Scientist: The target is SdhE, an FAD assembly factor from Rhodospirillales, and the binder is a nanobody.

The target sequence is: MADATYLRKKLLFQCQHRGTRELDLVLGPFAQANLETMDRDELLALAAFLNEPDPDIYDWLTGHTTLPDRLRSPAIDRLVALGRARLGGQG

The starting nanobody, numbered sequentially along its chain, is: QWQLVESGGGLVQAGGSLRLSCTASGFISSIYREGWYRQTAGNEREWVAFIIREGGAFYADSVKGRFTISRDNAKNTVYLQMNSLKPEDTAVYYCAARLPGSSYDSWGQGTPVTVSS

The two are predicted to dock like this:
């Protein structure tokens, strides 16, 4: 079972290196502000979210589609809210 | 009822090029997002490239710089130009499209691509 320190480093890297400006501008700052205080369940929820295809993540963060229930958690809801605040609109 | 029809697959040597087409036919008002997945034997489908109407184009890391997605709205057709093909690109390529407000893709039947070394 992976150590939480390792998982936080992996998730930070994944959030900062999507290669799409819009995704990097939301995921990076979210990870920097939140990863150190997220518990193991929240870290696993973020890992599952980040494993989804980038176009799906983009649609959820912009509000084009609703986040599926299987991905919902308080931390991911906050991430989606940040995305809507930062990327909101049909860009 | 509308449908997606892929074409352009085939056999090509490594380093070569192919252009896949995906045409939407039937009654449909608009497509919000359209693109390509691929699937190798024994694996889950992986996304390749997508074009989102107002969000631009997205590419998986494994194809960036080699593949280009584009759309011809007059023909309701999306193209995947695949250059510098590698044996690892061998897969069945599936077109997928999403209507505005939908959480689900509609899929084509798939077009096989084989890249020989």
């Amino acid at each position: 079972m992976a150590d939480a320190t390792y998982l936080r480093k992996k998730l930070l890297f994944q959030c900062q290196h999507r290669g799409t400006r819009e995704l990097d501008l939301v995921l990076g700052p979210f990870a920097q502000a939140n990863l150190e205080t997220m518990d193991r369940d929240e870290l696993l929820a973020l890992a599952a979210f980040l494993n989804e295809p980038d176009p799906d993540i983009y649609d959820w963060l912009t509000g084009h589609t609703t986040l599926p229930d299987r991905l919902r958690s308080p931390a991911i809801d906050r991430l989606v809210a940040l995305g809507r605040a930062r990327l909101g609109g049909q860009g | 009822q509308w449908q997606l029809v892929e074409s352009g697959g085939g056999l090509v040597q490594a380093g070569g090029s192919l252009r896949l087409s995906c045409t939407a036919s039937g009654f449909i008002s608009s497509i919000y997002r359209e693109g390509w997945y691929r699937q190798t034997a024994g694996n889950e489908r992986e996304w390749v490239a997508f074009i989102i109407r107002e969000g631009g184009a997205f590419y998986a890391d494994s194809v960036k710089g080699r593949f280009t997605i584009s759309r011809d709205n007059a023909k309701n057709t999306v193209y995947l130009q695949m250059n510098s093909l590698k044996p690892e690109d061998t897969a069945v390529y599936y077109c997928a499209a999403r209507l505005p407000g939908s959480s689900y893709d509609s899929w084509g039947q798939g077009t096989p691509v084989t890249v020989s070394s």

Where does it sit on the target?

Colleague: Over an acidic, largely helical stretch from Pro53 to Asp59, with the target's loop residues Thr20 and His64 nearby. All structures and binding outcomes here are computed, not measured.

Scientist: What does Y32F, in CDR1, do?

Colleague: It is predicted to weaken binding. The binder's Tyr32 lies against the target's Asp59 and His64 and hydrogen-bonds to them. Phenylalanine lacks the hydroxyl, which may explain the loss, though this design cannot be placed reliably on the target. The starting sequence remains the baseline, our best so far.

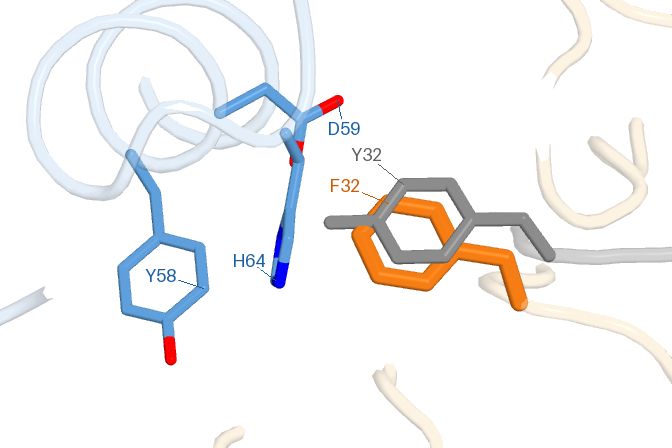
Y32F is shown near the target's Tyr58, Asp59 and His64, with the old side chain gray, the new one orange and target residues blue. Throughout, dashed lines are the polar contacts of just the one model drawn; the text counts only contacts that most of the models share.

Scientist: And F50I, in CDR2?

Colleague: Predicted affinity is much higher, and this design becomes the baseline. The old phenylalanine and the new isoleucine both rest on the target's Pro55, so the contacts don't explain the gain. Perhaps the smaller hydrophobic side chain fits more easily.

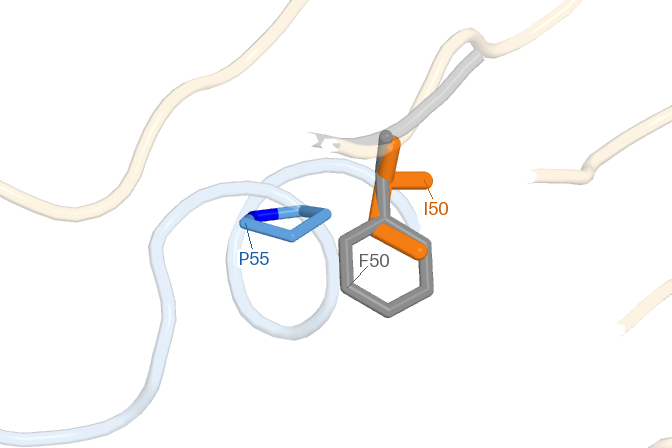
F50I is shown beside the target's Pro55.

Scientist: What about Y32H on that baseline?

Colleague: It gives a better predicted binder and is carried forward. Like tyrosine, histidine hydrogen-bonds to the target's Asp59 and touches Asp59 and His64. The binder's Arg98 also gains a salt bridge to the target's Asp56, so the smaller polar ring may let its neighbours settle more favorably.

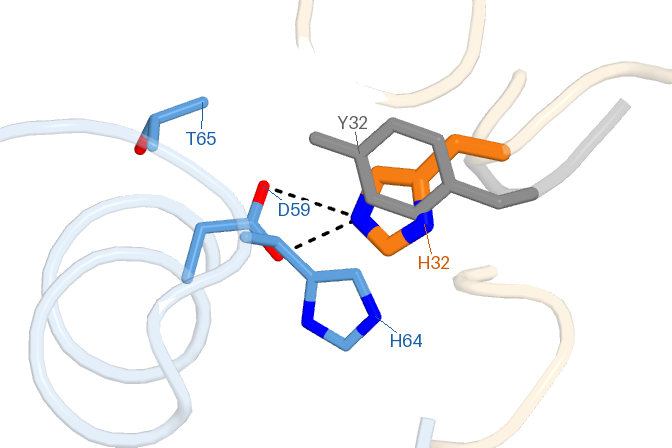
Y32H is shown with the target's Asp59, His64 and Thr65.

Scientist: How does F58S, in CDR2, fare?

Colleague: That design is far less likely to bind, by the model. The binder's Phe58 covers the target's Thr20, Asp54, Pro55 and Tyr58. Of these, serine reaches only Asp54, hydrogen-bonding to it and to the target's Arg18 backbone, and the nanobody shifts position. The new polar contacts apparently cannot replace a broad nonpolar surface.

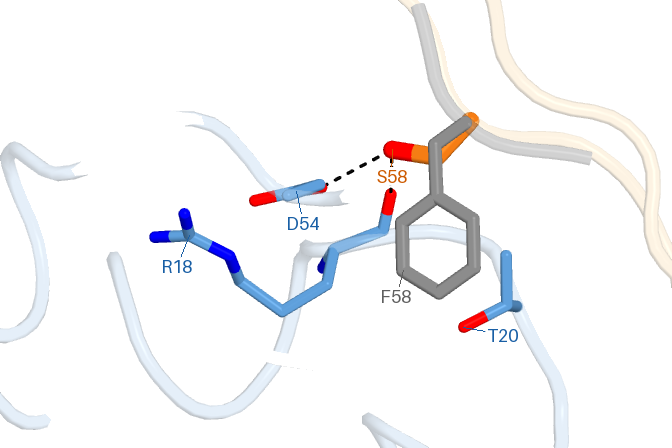
F58S is shown near the target's Arg18, Thr20 and Asp54, with the old binder laid onto the new pose.

Scientist: What happens with I50K?

Colleague: Predicted affinity is much lower, so Ile50 stays. Isoleucine sits against the target's Pro55, while the lysine design has no dependable placement. Although the site is acidic, a charge probably suits this nonpolar spot poorly.

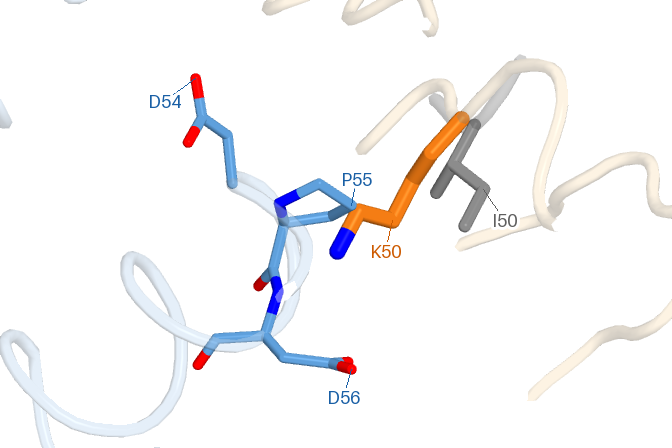
I50K is laid onto the earlier design's pose, near the target's Asp54, Pro55 and Asp56.

Scientist: And I52F together with G56L, both in CDR2?

Colleague: The pair is predicted to strengthen binding, and both join the baseline. Phe52 keeps isoleucine's contacts with the target's Pro55 and Tyr58 and adds Asp59. Where Gly56 has no consistent contact, Leu56 reaches the target's Thr20, Glu22 and Tyr58. The binder's Glu54 also gains a hydrogen bond to that tyrosine. The larger side chains probably bury more surface, but neither substitution can be credited alone.

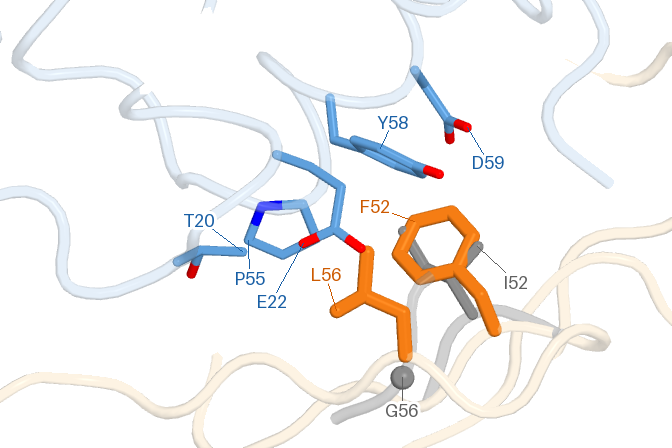
I52F and G56L are shown with the target's Thr20, Glu22, Pro55, Tyr58 and Asp59.

Scientist: What does R33W do in CDR1?

Colleague: It makes a much poorer predicted binder. Arg33 lies on the target's Pro55, hydrogen-bonds to its backbone and forms salt bridges with Asp56 and Asp59. Tryptophan only grazes Asp59, and the binder's Arg98 loses its bridge to Asp56. A neutral ring seems unable to replace a positive charge among these carboxylates.

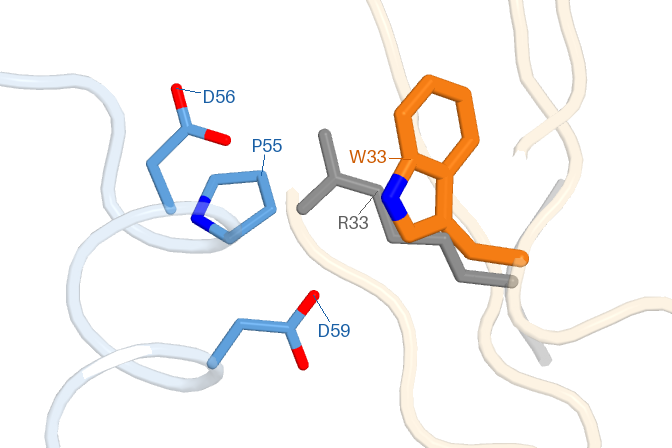
R33W is shown with the target's Pro55, Asp56 and Asp59.

Scientist: How about F58I?

Colleague: Predicted affinity is about the same, and the baseline keeps Phe58. In this baseline the ring touches the target's Thr20, Leu23, Asp54, Pro55 and Tyr58; isoleucine gives up Leu23 and Asp54 but holds the rest. Taken with the serine result, this suggests that hydrophobic bulk matters more here than aromaticity.

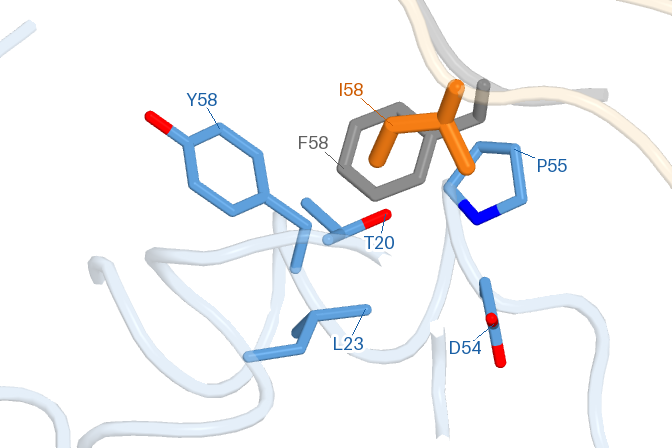
F58I is shown with the target's Thr20, Leu23, Asp54, Pro55 and Tyr58.

Scientist: And F52D?

Colleague: By the model, this design is less likely to bind. Phe52 spans the target's Pro55, Tyr58 and Asp59, whereas aspartate scarcely reaches Tyr58. The binder's Glu54 and Phe58 lose contacts too. Aspartate is probably too small, and its charge may be repelled by the acidic helix.

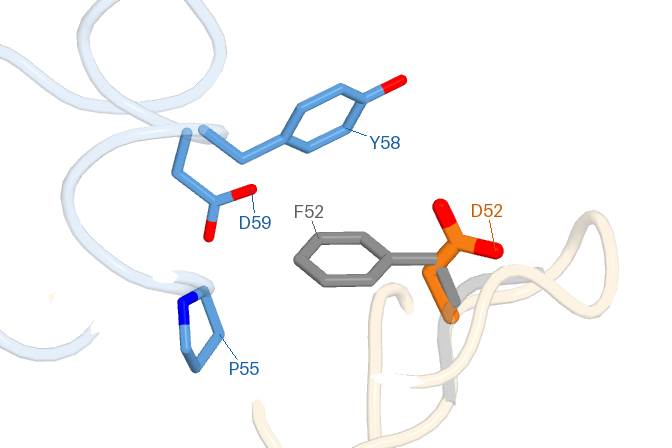
F52D is shown with the target's Pro55, Tyr58 and Asp59.

Scientist: What comes of E54S, also in CDR2?

Colleague: Predicted binding is essentially unchanged, so the baseline stands. Glu54 hydrogen-bonds to the target's Tyr58, while serine makes no lasting contact. That bond may be worth little, or a new one from the binder's Gly101 backbone to the target's His64 may compensate.

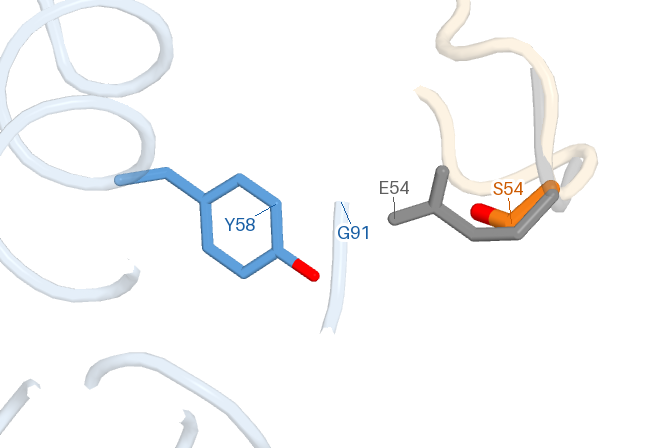
E54S is shown with the target's Tyr58 and Gly91.

Scientist: What about F58Y combined with the CDR3 substitution R98P?

Colleague: Together they are predicted to weaken binding greatly, and neither is kept. Tyrosine retains Phe58's contacts and adds a hydrogen bond to the target's Thr20. Proline loses Arg98's salt bridges to the target's Asp56 and Asp59, with no stable contact in their place, and could distort the loop. That makes R98P the likelier cause, but no design isolates it.

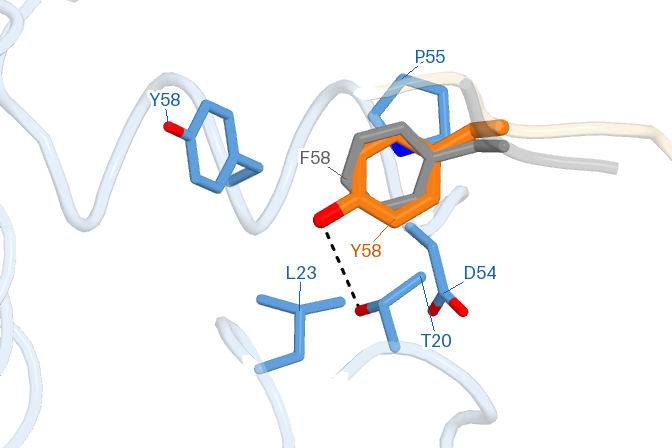
F58Y is shown with the target's Thr20, Leu23, Asp54, Pro55 and Tyr58.

Scientist: How does L56W do?

Colleague: It is a poorer predicted binder than the baseline. Leu56 fits against the target's Thr20, Glu22 and Tyr58. Tryptophan keeps Glu22 and Tyr58 and hydrogen-bonds to the latter, but it leaves Thr20, and the binder's Glu54 loses its own bond to that tyrosine. The indole may be too bulky for this surface.

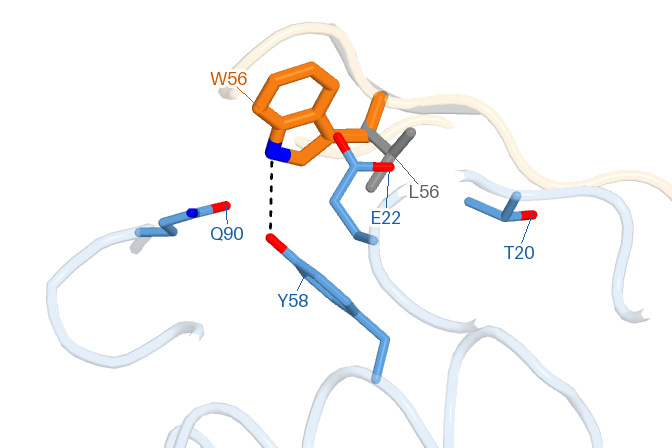
L56W is shown with the target's Thr20, Glu22, Tyr58 and Gln90.

Scientist: And E54L?

Colleague: The design is about as likely to bind, by the model, and Glu54 stays. Leucine drops glutamate's hydrogen bond to the target's Tyr58 and finds no regular partner. Since serine fares similarly, that bond seems dispensable.

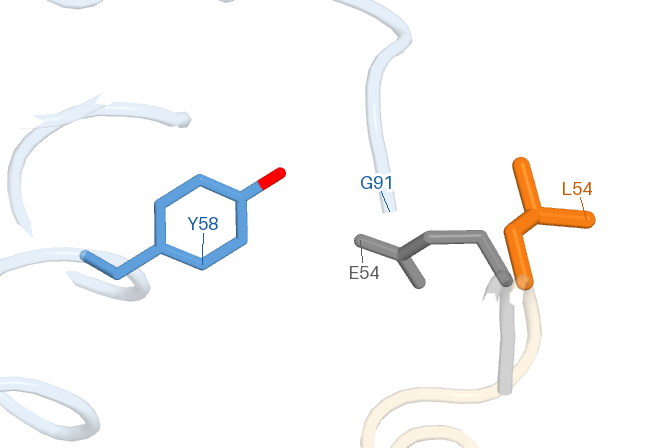
E54L is shown with the target's Tyr58 and Gly91.

Scientist: What is the effect of H32I?

Colleague: Predicted affinity is lower. Isoleucine still touches the target's His64 but loses histidine's packing and hydrogen bond with Asp59. A new backbone hydrogen bond between the binder's Gly101 and the target's His64 apparently doesn't make up for it. As with Y32F, this points to a need for a polar partner for Asp59.

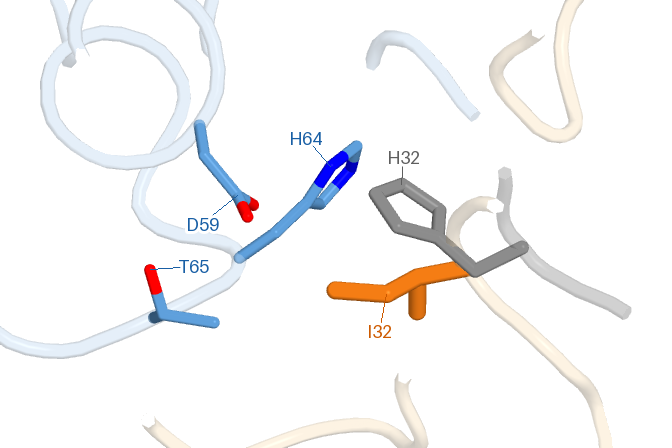
H32I is shown with the target's Asp59, His64 and Thr65.

Scientist: And H32F with I50R?

Colleague: That is a far poorer predicted binder, so the baseline holds. His32 hydrogen-bonds to the target's Asp59 and Ile50 rests on its Pro55, but the new design's placement is too uncertain for a comparison of contacts. The substitutions echo Y32F and I50K, so both may hurt, in unknown shares.

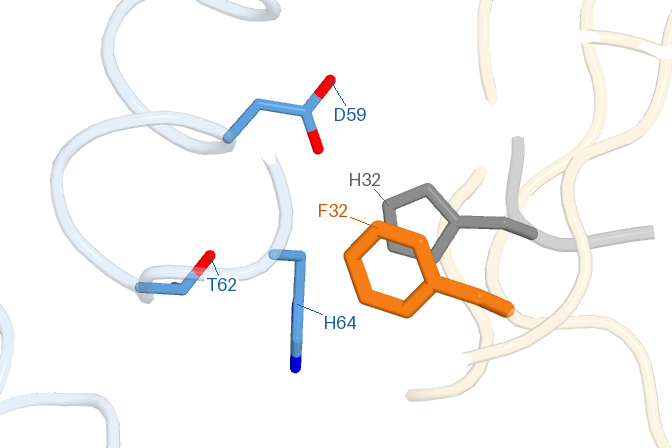
H32F is shown with the target's Asp59, Thr62 and His64.

Scientist: What about I50F with F52Y?

Colleague: Predicted affinity hardly moves, and neither is carried forward. Phe50 touches the target's Pro55, as isoleucine does. Tyr52 keeps phenylalanine's contacts and adds hydrogen bonds to the target's Asp59 and Pro55 backbone, while the binder's Glu54 loses its bond to the target's Tyr58. Given the F50I result, tyrosine might be offsetting a cost from Phe50, but their effects cannot be separated.

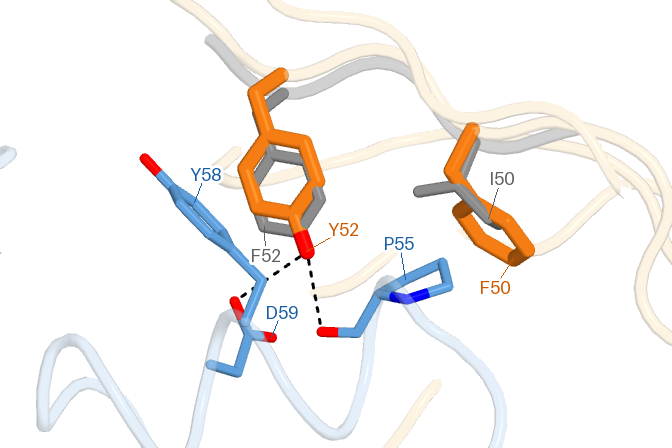
I50F and F52Y are shown with the target's Pro55, Tyr58 and Asp59.

Scientist: Which design is best overall?

Colleague: The one carrying Y32H, F50I, I52F and G56L. It is a far better predicted binder than the start, with a confidently modelled interface.

Its sequence is: QWQLVESGGGLVQAGGSLRLSCTASGFISSIHREGWYRQTAGNEREWVAIIFREGLAFYADSVKGRFTISRDNAKNTVYLQMNSLKPEDTAVYYCAARLPGSSYDSWGQGTPVTVSS

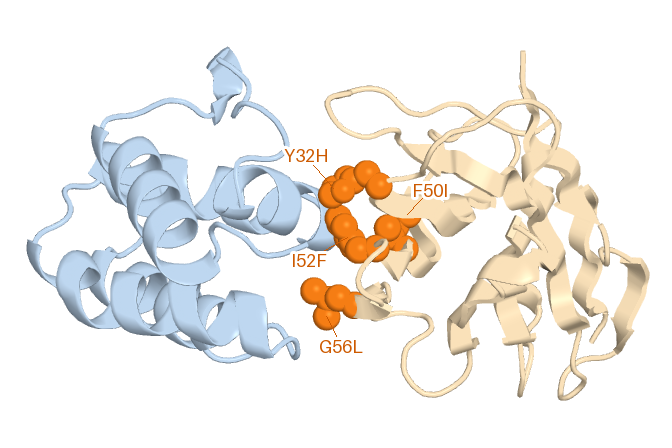
The whole final complex is shown with the target pale blue, the binder pale orange and the side chains that differ from the start as orange spheres.

Scientist: So what does this target want from a binder?

Colleague: The predictions favor positive and polar partners for the target's Asp56 and Asp59. On the binder, that means Arg33, probably Arg98, and a hydrogen-bonding side chain at 32, where histidine does best among those tried.

They also favor hydrophobic cover over the target's Pro55, Tyr58 and Thr20. Alongside the framework's Trp47, the binder supplies it with isoleucine at 50, an aromatic ring at 52, leucine at 56, and phenylalanine or isoleucine at 58. Binder position 54 is tolerant.

The substitutions to avoid, by the model, are a purely nonpolar side chain at 32, tryptophan at 33 or 56, a positive charge at 50, aspartate at 52, serine at 58 and probably proline at 98. Even on an acidic site, positive charge appears to help only where it can meet a carboxylate.